# Substitutions in a minibinder against a bacterial thioesterase

The surface that the binder covered on this bacterial thioesterase had three parts: an exposed β-strand with the loop following it, a neighbouring helix, and the two ends of the chain. The binder was a miniprotein of 64 residues. All structures and outcomes here came from computation, and none was measured experimentally.

Target: MARIKIELPQEFDFSTEIPLRISDINYGGHLGHDSVVSLTHEARVRFLREYGYSELNIEGSALIVSDLVVVYRSEAFYGETVKIDIAVCDFNKYGCDLVYRITDKETQREIARVKTGIVFFDYATKKVVNVPEKFKSLFASKDEYKITIV

Starting design: MKTLEETKDYLMLTIEEPDVTSEELFKIINDFYELAKEKGFNVSEMALIYNEDALILEVYRPKN

Here is the predicted structure of the unmutated complex.
């Protein structure tokens, strides 16, 4: 049994679909480890745009990724389309977690689970700031989400 | 500090306080992947933790 695991929430706040391109594939013939992270970044930007936000401006604050957890589950290949579900989880004073489920659109095979720790930052003052209340108010609590690191 | 731990069940690389660029990070990940594959671990299922305190990579042997 893996010592590191991400237990997903029951509900997600956003979904997007991304067809894999040949540049996403390594010489081993499958989706590269870095490409998984790049795809989560693309999905995060799309998610923020849905709310009129960007990584540089969420209610006047910037988003900084403070950490990364990836649990790779299966390989993905050229010609497949991935579905990436995003949930906003586990708010604290300065941030939250973004939790990603990456699946094959056609078969629903799970490719990876990802978590990025998020910290809100004011670039003008160069200080970590409180989570903007309006941002926090958009998302329901996700009680089932849990990350295990042992 | 950099430690590589191998047991009958898993292979784990730990780097404390990693000071790496994105390019260096993925080189470390890919090198670990190839080493684990060579040693017969299940590289299709790999776990990565990365933050200011640690870079941790982990794979397991196939169960059957």
């Amino acid at each position: 049994m893996a010592r590191i695991k991400i237990e997903l929430p029951q509900e997600f706040d956003f979904s997007t679909e991304i067809p894999l391109r040949i540049s996403d594939i390594n010489y081993g013939g499958h989706l590269g480890h870095d490409s998984v992270v790049s795809l989560t970044h693309e999905a995060r930007v799309r998610f923020l745009r849905e709310y009129g936000y960007s990584e540089l401006n969420i209610e006047g604050s910037a988003l900084i990724v403070s950490d990364l957890v990836v649990v790779y589950r299966s390989e993905a290949f050229y010609g497949e389309t991935v579905k990436i579900d995003i949930a906003v989880c586990d708010f604290n004073k300065y941030g939250c977690d973004l939790v990603y489920r990456i699946t094959d659109k056609e078969t629903q095979r799970e490719i990876a689970r990802v978590k990025t720790g998020i910290v809100f930052f004011d670039y003008a003052t160069k200080k970590v700031v409180n989570v903007p209340e309006k941002f926090k108010s958009l998302f329901a609590s996700k009680d089932e989400y849990k990350i295990t690191i042992v | 500090m950099k430690t590589l731990e191998e047991t009958k069940d898993y292979l784990m690389l730990t780097i404390e306080e990693p000071d790496v660029t994105s390019e260096e990070l993925f080189k470390i990940i890919n090198d670990f992947y190839e080493l684990a594959k060579e040693k017969g671990f299940n590289v299709s299922e790999m776990a990565l933790i990365y933050n200011e305190d640690a870079l941790i990579l982990e794979v397991y042997r196939p169960k059957n």

At the start, the binder's third strand paired with the target's strand, with backbone hydrogen bonds from M46, L48 and Y50 to target Y72, V70 and L68, respectively. Its first helix set F26, I29, N30 and Y33 against target H33, while Y60 on its fourth strand met the target's N-terminus. Each trial was compared with the best design so far, called the working design.

## Trial 1: F26Y and N51Q

With F26Y and N51Q, predicted affinity was far lower. In the binder's helix, F26 had packed on target H33, D34 and V37, whereas tyrosine kept only D34. On the third strand, Q51 lay against target D67 as asparagine had. Binder E45 and I49 also lost contact with target R73 and I149, respectively. The trial could not apportion the cost between the substitutions.

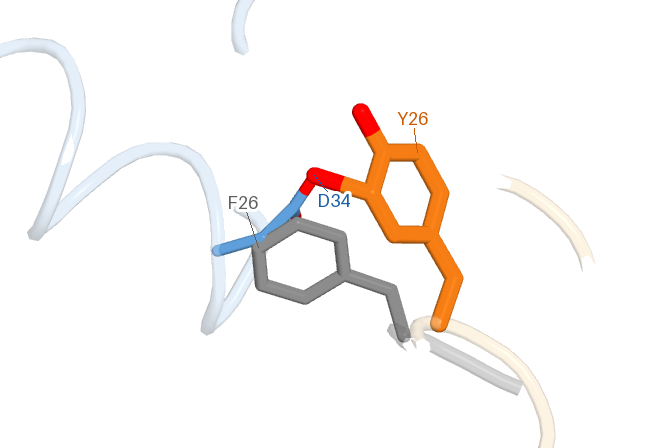
F26Y near target D34, with the old binder laid onto the new pose; the old side chain is gray, the new one orange and target residues blue. Throughout, dashed lines are the polar contacts of just the one model drawn; the text counts only contacts that most of the models share.

## Trial 2: F26Y

F26Y alone was predicted to bind much worse. Tyrosine retained target D34 and V37 but left H33, and a new backbone hydrogen bond from binder S44 to target R73 did not compensate. The added hydroxyl may have been hard to accommodate against the target helix, and it could account for the loss in trial 1.

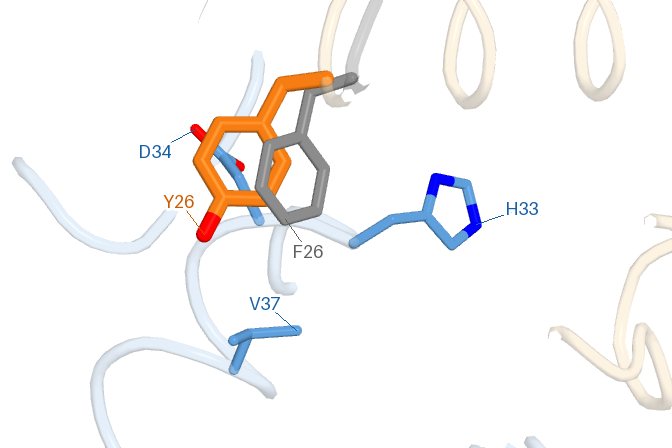
F26Y with target H33, D34 and V37.

## Trial 3: S44Y and Y50K

The pair S44Y and Y50K was inferior by the score. Binder loop residue S44 had only grazed target Y72 through E75, while tyrosine packed on E75 and made a backbone hydrogen bond to R73. K50 preserved the strand bond to target L68. These contacts did not explain the decline, and neither substitution was isolated.

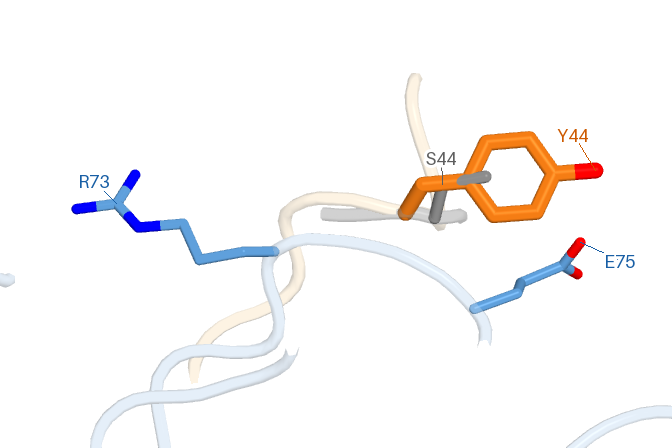
S44Y with target R73 and E75.

## Trial 4: M12R

M12R raised predicted affinity and entered the working design. On the binder's second strand, methionine had made no consistent target contact, and arginine just reached V150, the target's last residue. Binder Y60 gained a hydrogen bond to the backbone of target I4. A positive charge near the terminal carboxylate may have helped, although so light a contact left this uncertain.

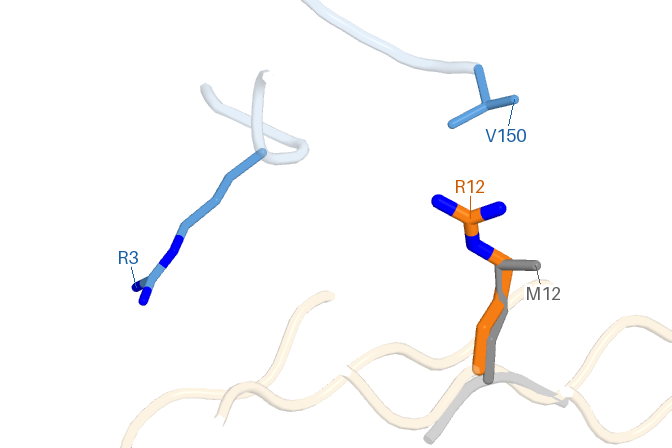
M12R with target R3 and V150.

## Trial 5: Y10R and Y60N

Combining Y10R with Y60N gave a design predicted to bind worse. Y10, on the second strand, had packed on target M1, but arginine only brushed A2. N60 gave up tyrosine's packing on target R3 and its bond to the I4 backbone. Losing both rings at the target's N-terminus plausibly outweighed a new hydrogen bond from binder R12 to the backbone of target V150.

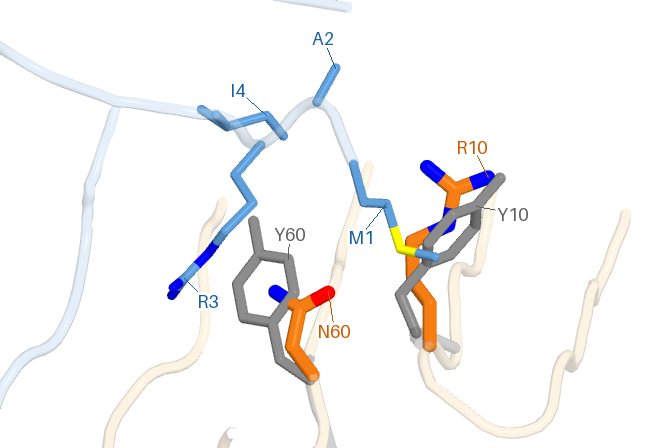
Y10R and Y60N with target M1, A2, R3 and I4.

## Trial 6: K37R

K37R left the score essentially unchanged. Neither side chain at this position in the binder's helix held a contact with the target, and the exchange conserved the positive charge. The working design kept lysine.

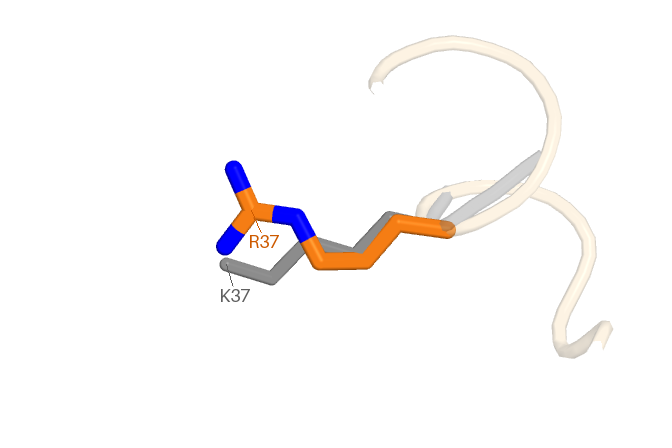
K37R, with no target residue close enough to be drawn.

## Trial 7: I49M and Y50H

Predicted affinity stayed about level with I49M and Y50H, and the pair was not adopted. Methionine kept isoleucine's packing on target V69 and I149 but lost I4, while H50 maintained the backbone bond to L68. Binder L48 gained packing on target L68, and binder E58 bonded to the I4 backbone. The paired strand apparently tolerated these side chains, at least together.

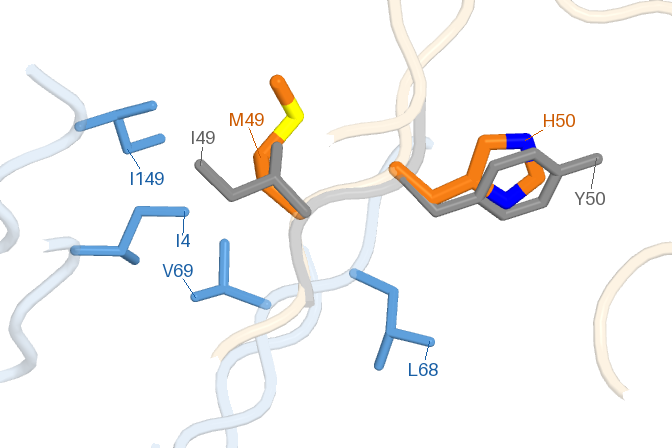
I49M and Y50H with target I4, L68, V69 and I149.

## Trial 8: F26R and I49A

F26R with I49A scored about the same as the working design, which was retained. Of phenylalanine's three target partners, arginine packed only on D34. Alanine barely reached target I4, V69 and I149, and binder N30 lost its hydrogen bond to target H33. The contacts did not explain why so much lost packing cost so little. A positive charge beside D34 may have compensated, though no salt bridge appeared.

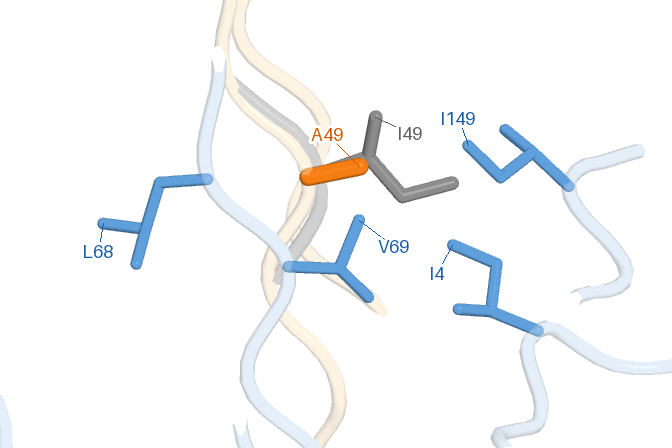
I49A with target I4, L68, V69 and I149.

## Trial 9: S44I

S44I was superior by the score and was carried forward. Where serine had skimmed the target's loop, isoleucine packed on S74 and E75. Three polar links from binder to target disappeared: the hydrogen bonds from N30 to H33 and from Y33 to E75, and the salt bridge from E45 to R3. Covering the loop with a branched, nonpolar side chain seemed to be worth more, perhaps because exposed polar links must compete with water.

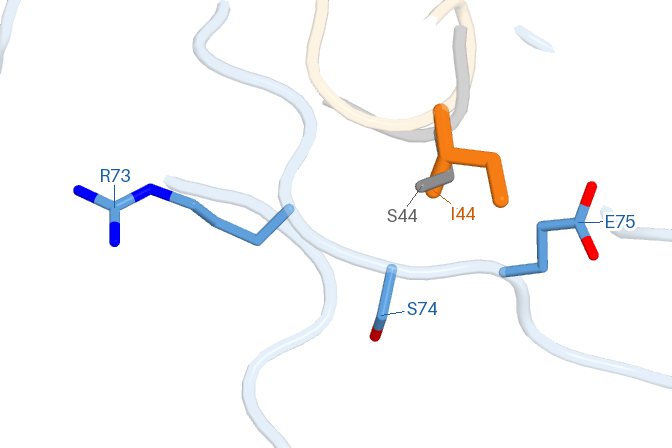
S44I with target R73, S74 and E75.

## Trial 10: Y50E

After Y50E, predicted affinity was much lower. The backbone bond to target L68 survived, but binder F26 came away from target H33 and V37. Glutamate favors a β-strand less than tyrosine does, and its charge may have been repelled by acidic target residues such as D67. Both explanations were inferences, consistent with the tolerance of histidine in trial 7.

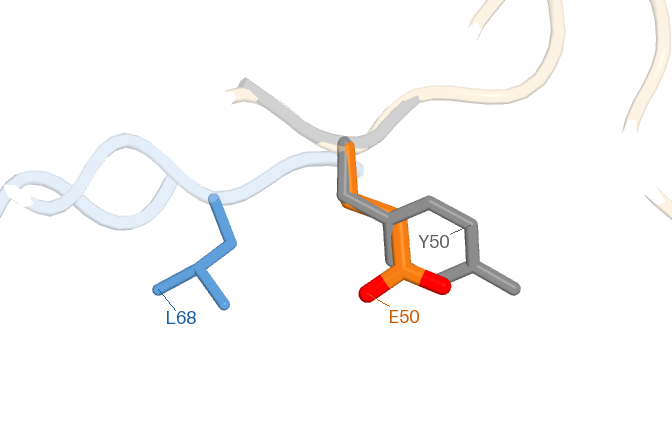
Y50E with target L68.

## Trial 11: E45N and I49K

Together, E45N and I49K were far inferior by the score. E45, in the binder's loop, had packed on target R73, which asparagine hardly touched. K49 formed a salt bridge with target D67 and kept V69 and I149, but lost I4. Either removing an acid beside R73 or placing a charge in a hydrophobic patch could have been costly, and the salt bridge did not rescue the pair.

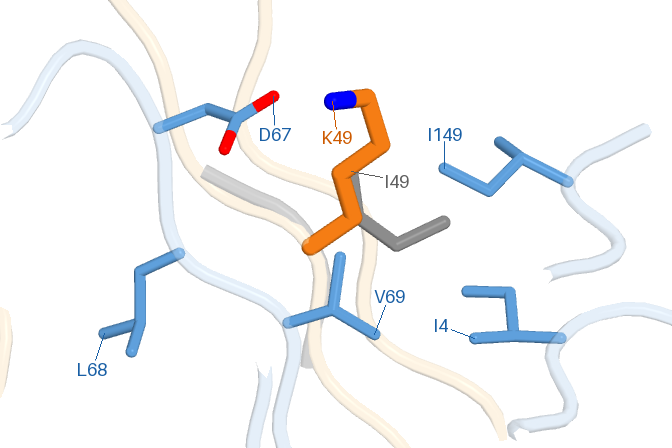
I49K with target I4, D67, L68, V69 and I149.

## Trial 12: E34R

E34R made no appreciable difference to predicted affinity and was not kept. This position in the binder's helix had no lasting target contact with either residue, which probably explained why even a charge reversal passed unnoticed.

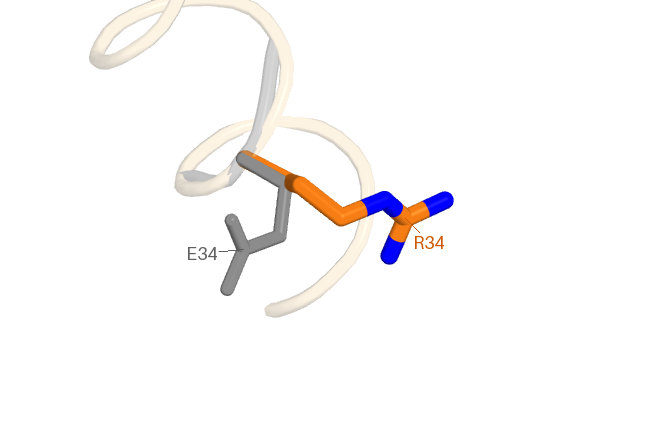
E34R, with no target residue near enough to be shown.

## Trial 13: I44A

The I44A variant was predicted to bind worse. Alanine lost the packing on target S74 and E75 and only grazed Y72, R73 and S74. All three polar links lost in trial 9 returned without making up the difference, supporting the inference that isoleucine's packing mattered more.

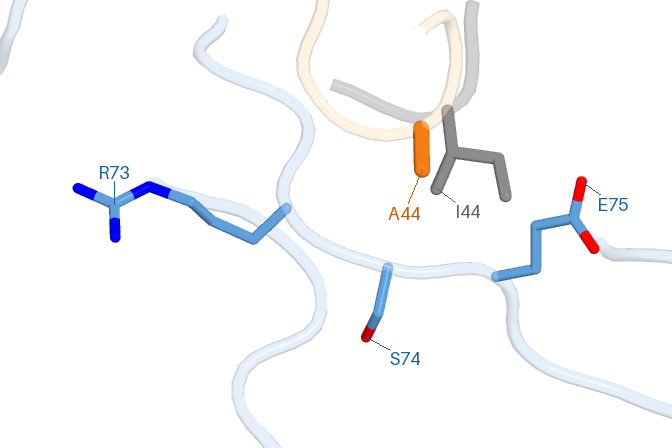
I44A with target R73, S74 and E75.

## Trial 14: I44P

I44P lowered predicted affinity sharply. Proline had none of isoleucine's hold on the target's loop, the binder shifted its pose, and binder E58 stopped packing on target I4. Proline restricts the backbone and lacks an amide hydrogen, so it may have distorted the approach to the paired strand.

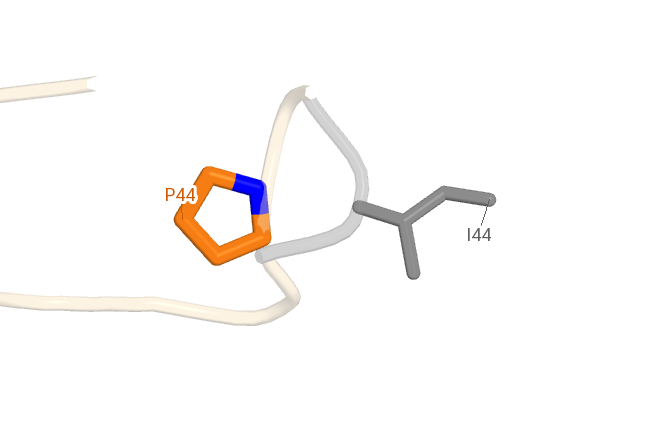
I44P, with the old binder laid onto the new pose and no target residue close enough to be drawn.

## Trial 15: F26H

F26H proved inferior by the score. Histidine packed on target D34 and hydrogen-bonded to it, but surrendered H33 and V37. Elsewhere, contacts were both gained and lost, with binder I49 leaving target I149. The smaller, more polar ring probably covered this part of the target helix less well than phenylalanine.

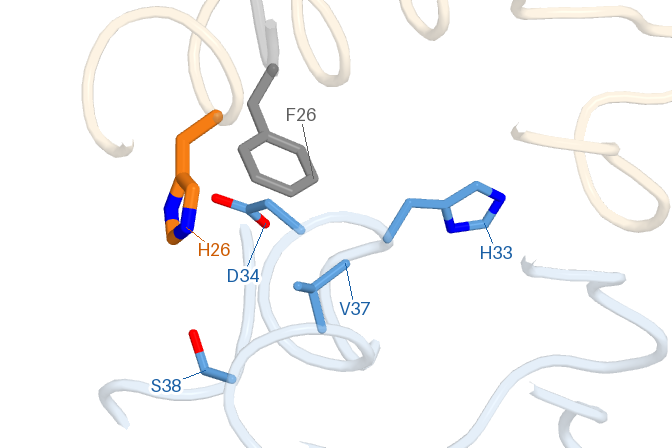
F26H with target H33, D34, V37 and S38.

## Trial 16: A47V and Y60N

A47V with Y60N was predicted to bind better, and both joined the working design. Valine packed on target I4 as alanine had, while N60 left target R3 and only brushed A2. The binder's helix also resettled: I29 packed on target D34, N30 hydrogen-bonded to it, and Y33 bonded to target H30, while F26 left target H33. Valine's greater bulk and preference for strands offered a plausible explanation. However, neither substitution was tested alone, and Y60N had also been part of the inferior pair in trial 5.

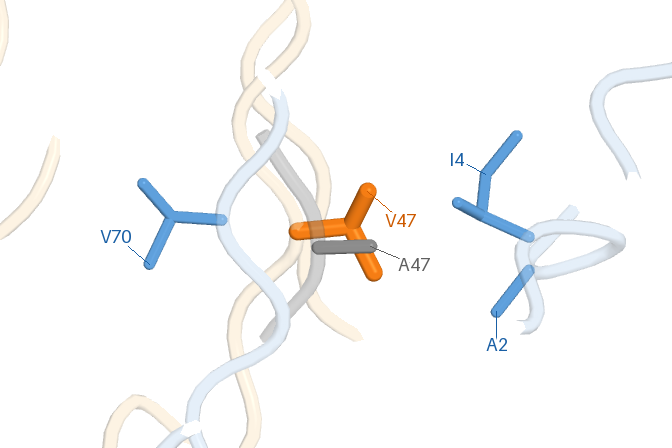
A47V with target A2, I4 and V70.

## Trial 17: I29Y and M46S

Predicted affinity fell with I29Y and M46S. In the binder's helix, Y29 kept target H33 and exchanged D34 for Y72. On the third strand, S46 retained the backbone bond to target Y72 but lost methionine's packing on H33 and Y72. Binder N30 and Y33 also lost their hydrogen bonds to target D34 and H30. A gap left by serine or crowding by tyrosine could have been responsible.

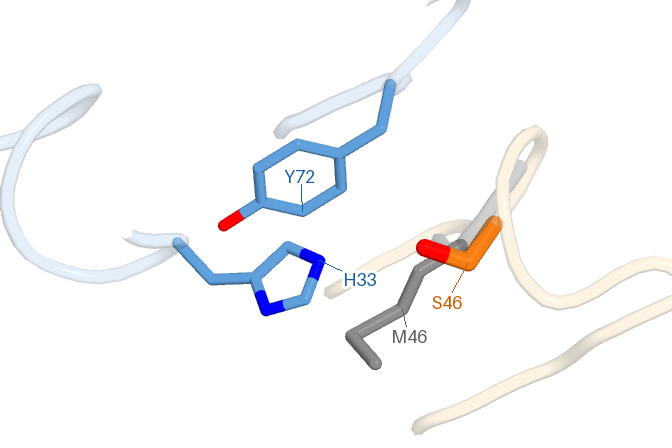
M46S with target H33 and Y72.

## The best design and what the target favored

The best design was that of trial 16, carrying M12R, S44I, A47V and Y60N. It was predicted to bind far better than the starting design, with a confidently modelled interface.

Final design: MKTLEETKDYLRLTIEEPDVTSEELFKIINDFYELAKEKGFNVIEMVLIYNEDALILEVNRPKN

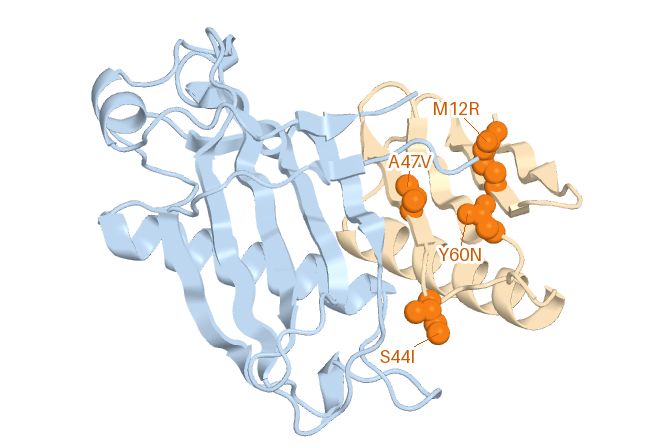
The final complex, with the target pale blue, the binder pale orange and the side chains that differ from the start as orange spheres.

The predictions favored a binder strand paired through positions 46, 48 and 50 with target Y72, V70 and L68. Nonpolar side chains accompanied that pairing: M46 against target H33 and Y72, L48 on L68 and V70, and V47 and I49 on I4. Position 44 did best with isoleucine covering target S74 and E75, and position 12 preferred arginine to methionine near the target's C-terminus.

On the target helix, the best design set F26 against D34 and V37, supported by I29 packing and hydrogen bonds from N30 and Y33. F26 and I49 were not indispensable, since arginine and alanine were tolerated there together. Binder positions 34 and 37 were indifferent to the substitutions tried.

The predictions argued against tyrosine or histidine at binder position 26, serine, alanine or especially proline at 44, and glutamate at 50. Lysine at 49 and serine at 46 were suspect, though tested only in pairs. On this surface, a new hydrogen bond or salt bridge often failed to repay lost nonpolar packing.